# Side-chain replacements in a nanobody against tail fiber assembly protein

Target, tail fiber assembly protein: MAIYFKDGFYHDDFGGFVPKGAVEISEEKYVELLEGQAKGKQIIGDSTGNPVLVEPQPSPAHELKEGEWIISPSKLTALLNEQRAAVWEKIKQNGTIIYAVACM

Starting nanobody, numbered sequentially along the chain: QVQLQESGGGLVQPGGSLRLSCAASGSTFIVFYMGWYRQDPGKGRELVALITSKGREIYAGSVKGRFTISRDNAKNTVYLEMSSLKPEDTAVYYCNAVVSRRGYPSSPFWGQGTQVTVSS

All structures and binding effects described here are computed predictions, not measurements.

## p.Tyr33Phe and p.Arg102Val

Nanobody Tyr33, in CDR1, lies against target Glu27 and Tyr30 and hydrogen-bonds to Glu27, while CDR3 Arg102 grazes target Phe14. What do phenylalanine and valine do here?

Prediction: The pair is deleterious, and the starting nanobody remains the parent, the design on which replacements are made. No reliable pose emerges. Losing the hydroxyl that bonds to Glu27 is a plausible cost, though either replacement could be responsible.

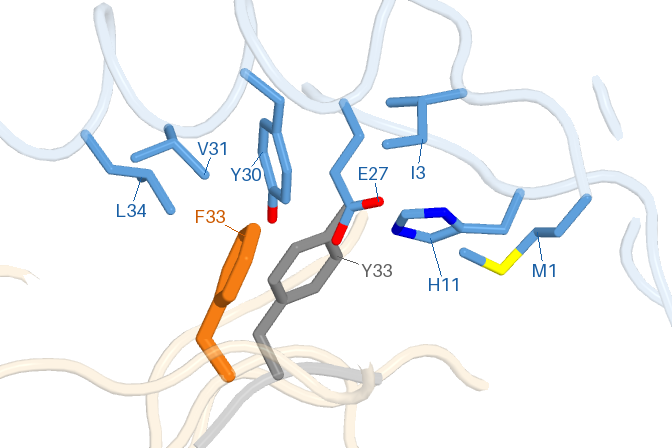
Nanobody p.Tyr33Phe, old side chain gray and new orange, with target residues including Glu27 and Tyr30 in blue. Each close-up shows one of several predicted models, with close polar atoms joined by dashes; the text follows the consensus of the predictions, so the two can differ.

## p.Tyr33His and p.Arg56Lys

CDR2 Arg56 forms a salt bridge with target Glu28. What if it becomes lysine while histidine replaces nanobody Tyr33 beside target Glu27 and Tyr30?

Prediction: The design ranks lower and is dropped. Its contacts are uncertain. Lysine keeps the positive charge, so suspicion falls more on histidine, which lacks tyrosine's reach.

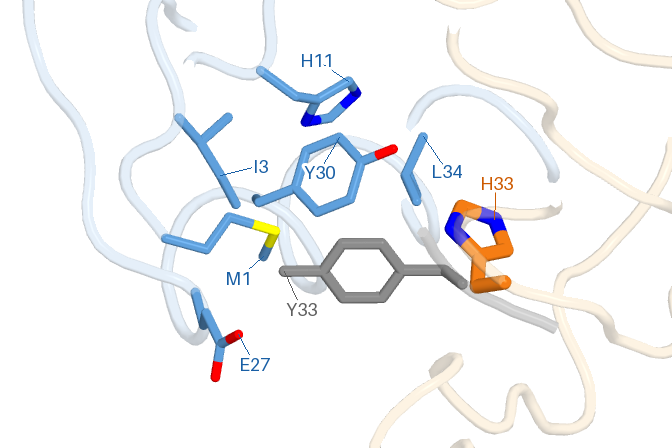
Nanobody p.Tyr33His, with target residues including Glu27 and Tyr30.

## p.Thr52Arg

Thr52, in CDR2, rests against target Glu27. How does a long, positively charged arginine compare?

Prediction: The replacement is beneficial, and this design becomes the parent. Arg52 makes a salt bridge with Glu27 and contacts target Met1. Nanobody Ile58 also gains contact with Glu27, while Leu50 loses its packing against target Val31. Pairing opposite charges probably explains the gain.

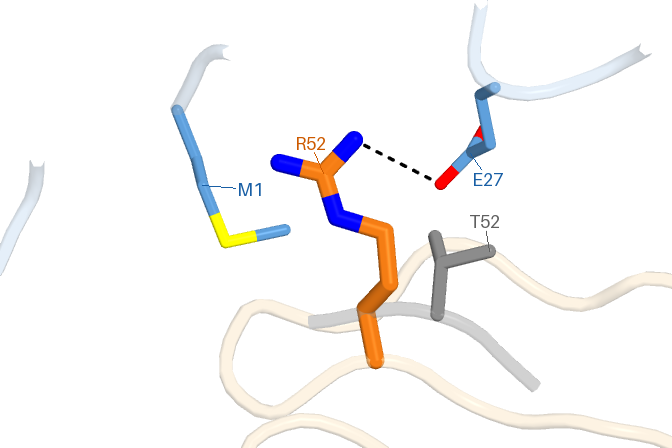
Nanobody p.Thr52Arg with target Met1 and Glu27.

## p.Ile58Leu

CDR2 Ile58 sits against target Glu27 and Val31. Does switching to its isomer, leucine, matter?

Prediction: A large loss follows, so Ile58 stays. The variant cannot be placed with confidence. Because size and hydrophobicity hardly change, the position of the side chain's branch may be what matters.

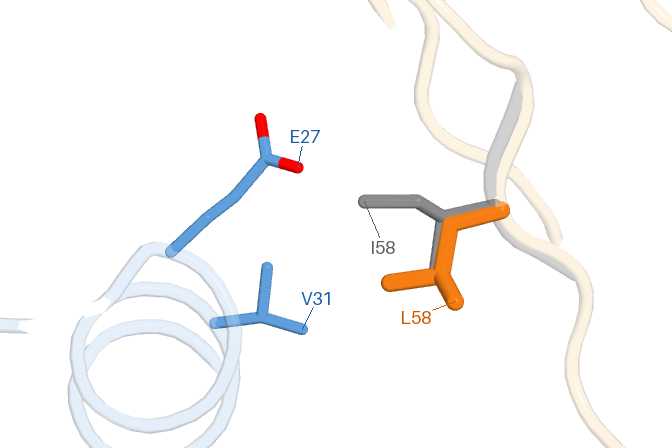
Nanobody p.Ile58Leu, laid onto the parent's pose, with target Glu27 and Val31.

## p.Phe32Tyr and p.Tyr104Ile

CDR1 Phe32 contacts target Met1, His11 and Asp13, and CDR3 Tyr104 brushes target Tyr10. What follows when they become tyrosine and isoleucine?

Prediction: The design ranks far lower, and the parent stands. There is no dependable pose. The added hydroxyl might crowd position 32, or β-branched isoleucine might strain CDR3.

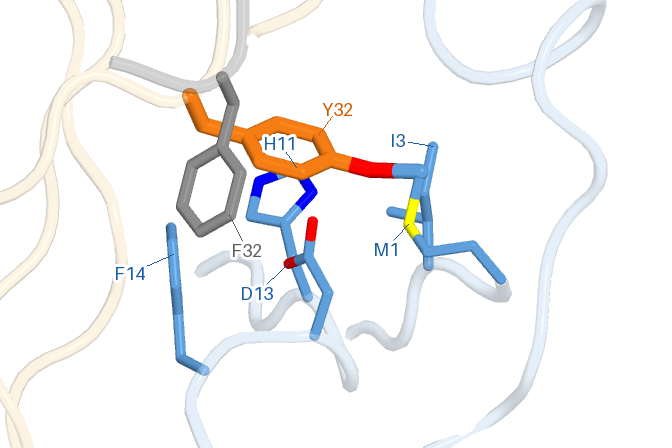
Nanobody p.Phe32Tyr, with target residues including Met1, His11 and Asp13.

## p.Arg56Asn and p.Gly103Trp

In this parent, nanobody Arg56 lies against target Glu27 and forms a salt bridge with it, while CDR3 Gly103 just reaches target Phe17. How do asparagine and tryptophan fare?

Prediction: Together they are strongly deleterious, and neither is kept. Their contacts are unresolved. Asparagine gives up the charge pairing and tryptophan adds great bulk to the loop, so either could contribute.

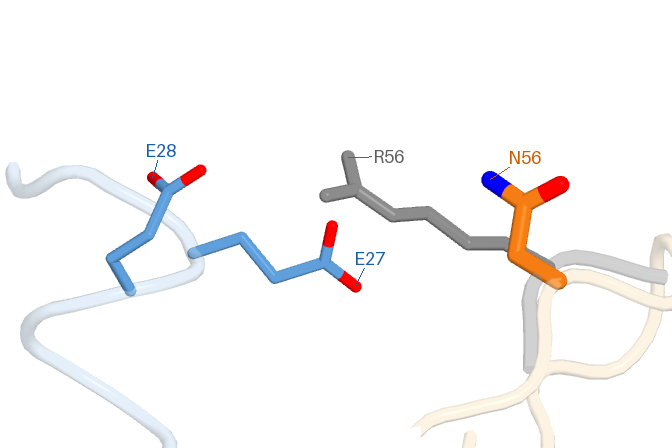
Nanobody p.Arg56Asn with target Glu27 and Glu28.

## p.Leu50Phe and p.Val98Tyr

CDR2 Leu50 only skims target Val31 and Leu34, as CDR3 Val98 does target Tyr30. What is the effect of aromatic rings at both positions?

Prediction: The loss is large, leaving the parent unchanged. No trustworthy pose is available, but light contact may not mean there is room for a ring.

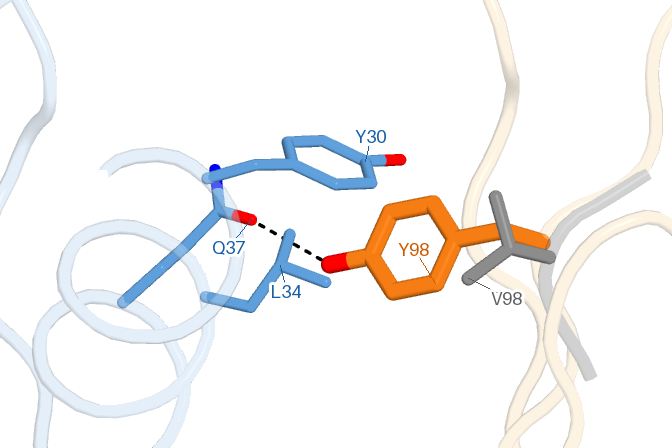
Nanobody p.Val98Tyr with target Tyr30, Leu34 and Gln37.

## p.Ile58Asp and p.Gly103Ser

Nanobody Ile58 contacts target Glu27 and Val31, and nanobody Gly103 grazes target Phe17. What happens with aspartate and serine in their places?

Prediction: This design ranks far lower and is set aside. Its placement is uncertain. Aspartate would plausibly repel Glu27 and suit nonpolar Val31 poorly, although serine may share the blame.

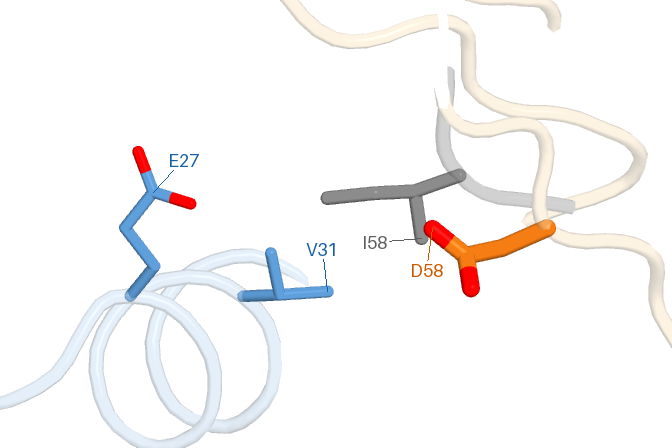
Nanobody p.Ile58Asp with target Glu27 and Val31.

## p.Phe32Leu

The ring of nanobody Phe32 meets target Met1, His11 and Asp13. How does the smaller leucine compare?

Prediction: The replacement is about neutral, and the parent keeps Phe32. Leu32 packs only against His11, and nanobody Ile58 loses contact with target Glu27. The ring and its wider contacts therefore appear dispensable.

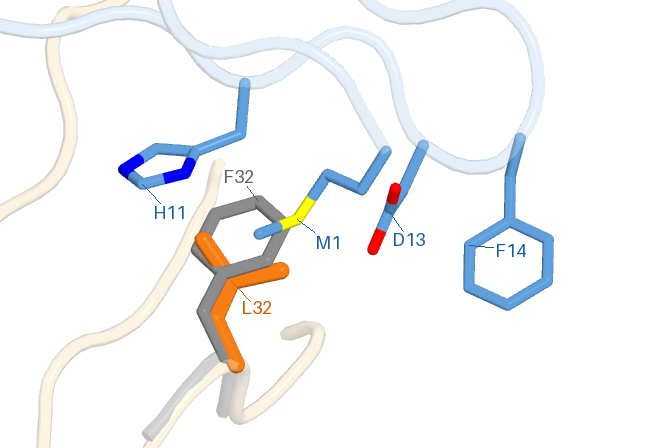
Nanobody p.Phe32Leu with target Met1, His11, Asp13 and Phe14.

## p.Phe32Tyr and p.Arg52Thr

Nanobody Arg52 touches target Met1 and pairs with Glu27. What if it reverts to threonine while tyrosine replaces nanobody Phe32 against target Met1, His11 and Asp13?

Prediction: The combination is strongly deleterious and is not retained. It yields no reliable pose. The reversion undoes an earlier gain, and Tyr32 may add to the cost, though it is never tested alone.

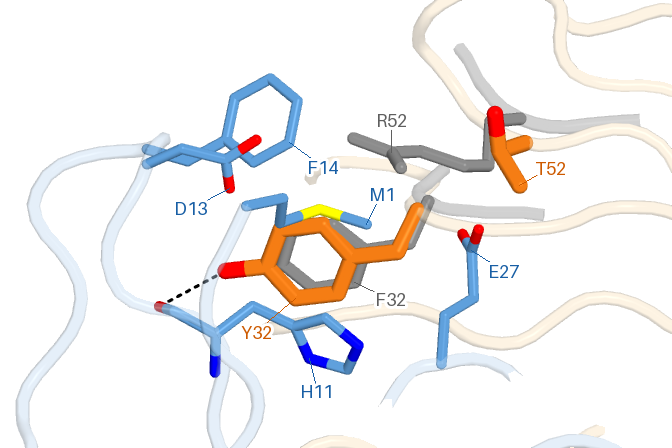
Nanobody p.Phe32Tyr and p.Arg52Thr, with target residues including Met1, His11 and Glu27.

## p.Tyr33Val

Nanobody Tyr33 now lies against target Met1 and Tyr30 and still hydrogen-bonds to Glu27. What does valine do here?

Prediction: It brings a large loss, so Tyr33 stays. The new contacts cannot be assigned, but valine has neither ring nor hydroxyl and probably sacrifices packing along with the hydrogen bond.

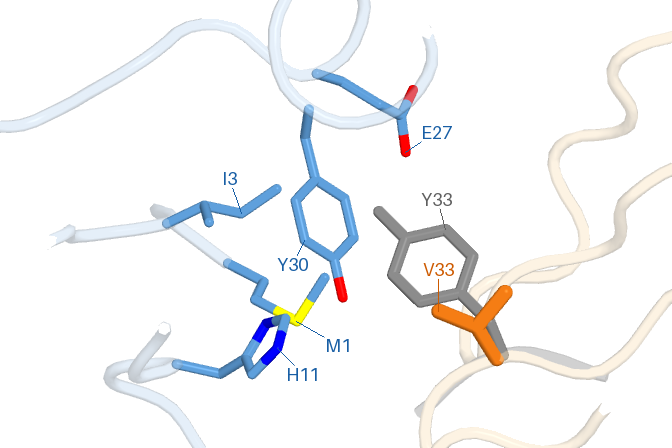
Nanobody p.Tyr33Val, laid onto the parent's pose, with target residues including Met1, Glu27 and Tyr30.

## p.Val98Met

Nanobody Val98 makes only glancing contact with target Tyr30. How does a longer, flexible methionine fare?

Prediction: The design ranks far lower, and Val98 is retained. With no dependable pose, contacts do not explain the result. Both methionine and the earlier tyrosine are larger than valine, suggesting a need for a compact residue.

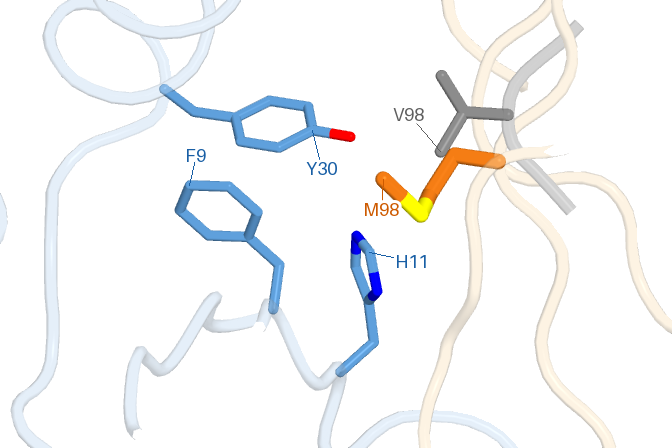
Nanobody p.Val98Met with target Phe9, His11 and Tyr30.

## p.Tyr33Asn

Nanobody Tyr33 hydrogen-bonds to target Glu27 and contacts Met1 and Tyr30. What happens with asparagine, another hydrogen-bond donor?

Prediction: Asparagine is strongly deleterious and is discarded. Its pose is uncertain, but polarity alone seems insufficient. All the replacements tried here fit a need for both tyrosine's ring and its far-reaching hydroxyl.

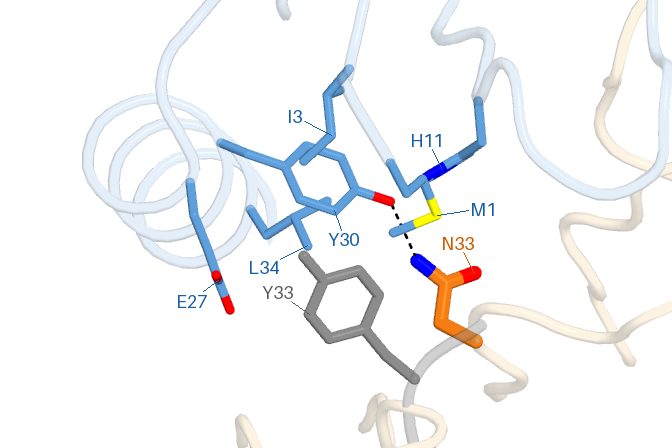
Nanobody p.Tyr33Asn, with target residues including Met1, Glu27 and Tyr30.

## p.Arg52Ser

Nanobody Arg52 rests on target Met1 and forms a salt bridge with Glu27. What follows from a change to serine?

Prediction: The result is a loss, and Arg52 stays. Ser52 scarcely reaches either target residue. Like threonine, it presumably lacks the length and charge that suit this site.

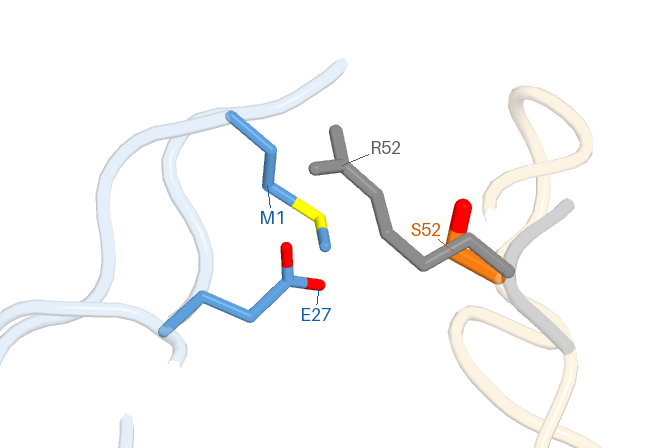
Nanobody p.Arg52Ser with target Met1 and Glu27.

## p.Tyr104Gly

CDR3 Tyr104 lightly touches target Tyr10. What is the effect of removing its side chain?

Prediction: The design ranks higher and becomes the parent. Gly104 still only brushes Tyr10. Elsewhere, nanobody Arg52 gains a salt bridge with target Asp13, and target Met1 packs against nanobody Lys54 instead of Phe32 and Tyr33. Glycine's flexibility, which the earlier isoleucine lacks, may let the nanobody settle differently.

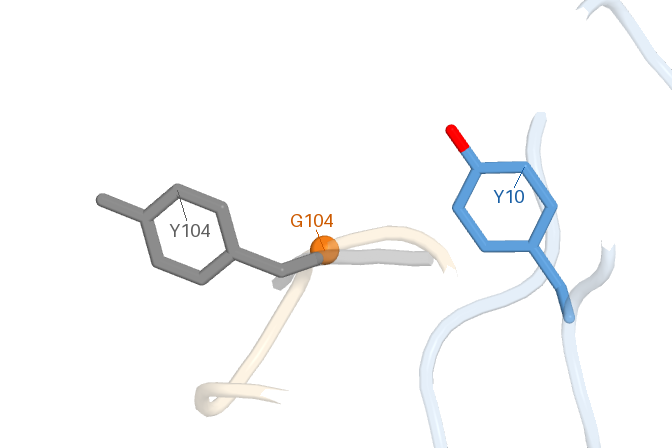
Nanobody p.Tyr104Gly with target Tyr10.

## p.Phe32Pro and p.Pro108Gln

Nanobody Phe32 now contacts target His11, Asp13 and Phe14, while CDR3 Pro108 grazes target Gln37. How do proline at 32 and glutamine at 108 fare?

Prediction: The pair is beneficial, and both are kept. Pro32 holds the His11 contact, Gln108 hydrogen-bonds to Gln37, and nanobody Tyr33 gains packing against target Ile3. The new hydrogen bond may help, as may a stiffer CDR1, but their effects cannot be separated.

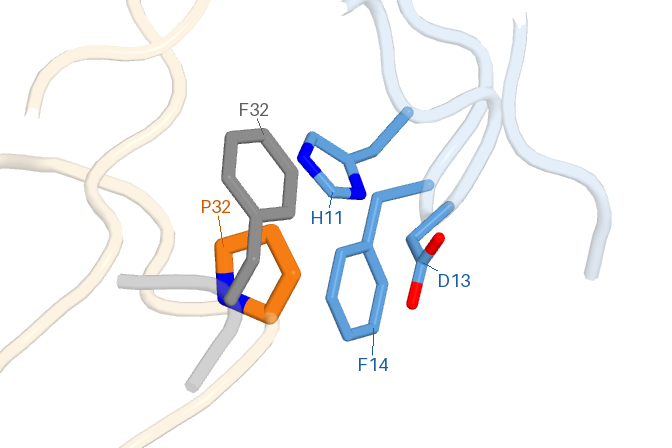
Nanobody p.Phe32Pro with target His11, Asp13 and Phe14.

## p.Phe32Pro, p.Thr52Arg, p.Tyr104Gly and p.Pro108Gln together

The best design overall carries these replacements and ranks far higher than the start, with moderate confidence in its predicted interface.

Final nanobody: QVQLQESGGGLVQPGGSLRLSCAASGSTFIVPYMGWYRQDPGKGRELVALIRSKGREIYAGSVKGRFTISRDNAKNTVYLEMSSLKPEDTAVYYCNAVVSRRGGPSSQFWGQGTQVTVSS

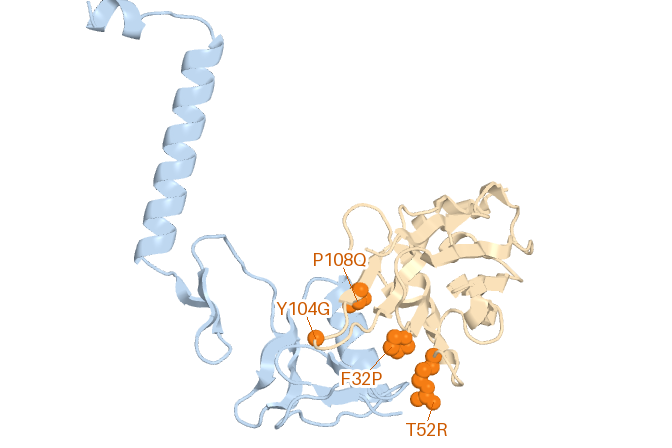
The final complex, target pale blue and nanobody pale orange, with side chains that differ from the start as orange spheres.

## What this target wants from a binder

The predictions favor surrounding target Glu27 with a hydrogen-bonding tyrosine at nanobody position 33, salt-bridging arginines at 52 and 56, and an isoleucine at 58 that also covers target Val31. Single replacements support Tyr33, Arg52 and Ile58, whereas Arg56 is changed only in pairs.

In CDR3, they favor compact valine at 98 and glycine at 104. Glutamine at 108, facing target Gln37, is favored together with proline at 32, where a modest nonpolar side chain against target His11 seems enough.

Untested positions also carry the modelled interface. Nanobody Ile30 meets target Phe14, nanobody Pro105 meets target Gly8 and Tyr10, and nanobody Ser106 hydrogen-bonds to target His11 and the backbone of Phe9. Framework residues Tyr37, Arg45 and Leu47 lie along the target helix bearing Glu35 and Ala38.

The predictions argue against losing Tyr33, shortening Arg52, reshaping Ile58 or enlarging Val98. More tentatively, since the evidence comes from paired replacements, they also disfavor tyrosine at 32, phenylalanine at 50, a negative charge at 58 and replacing Gly103.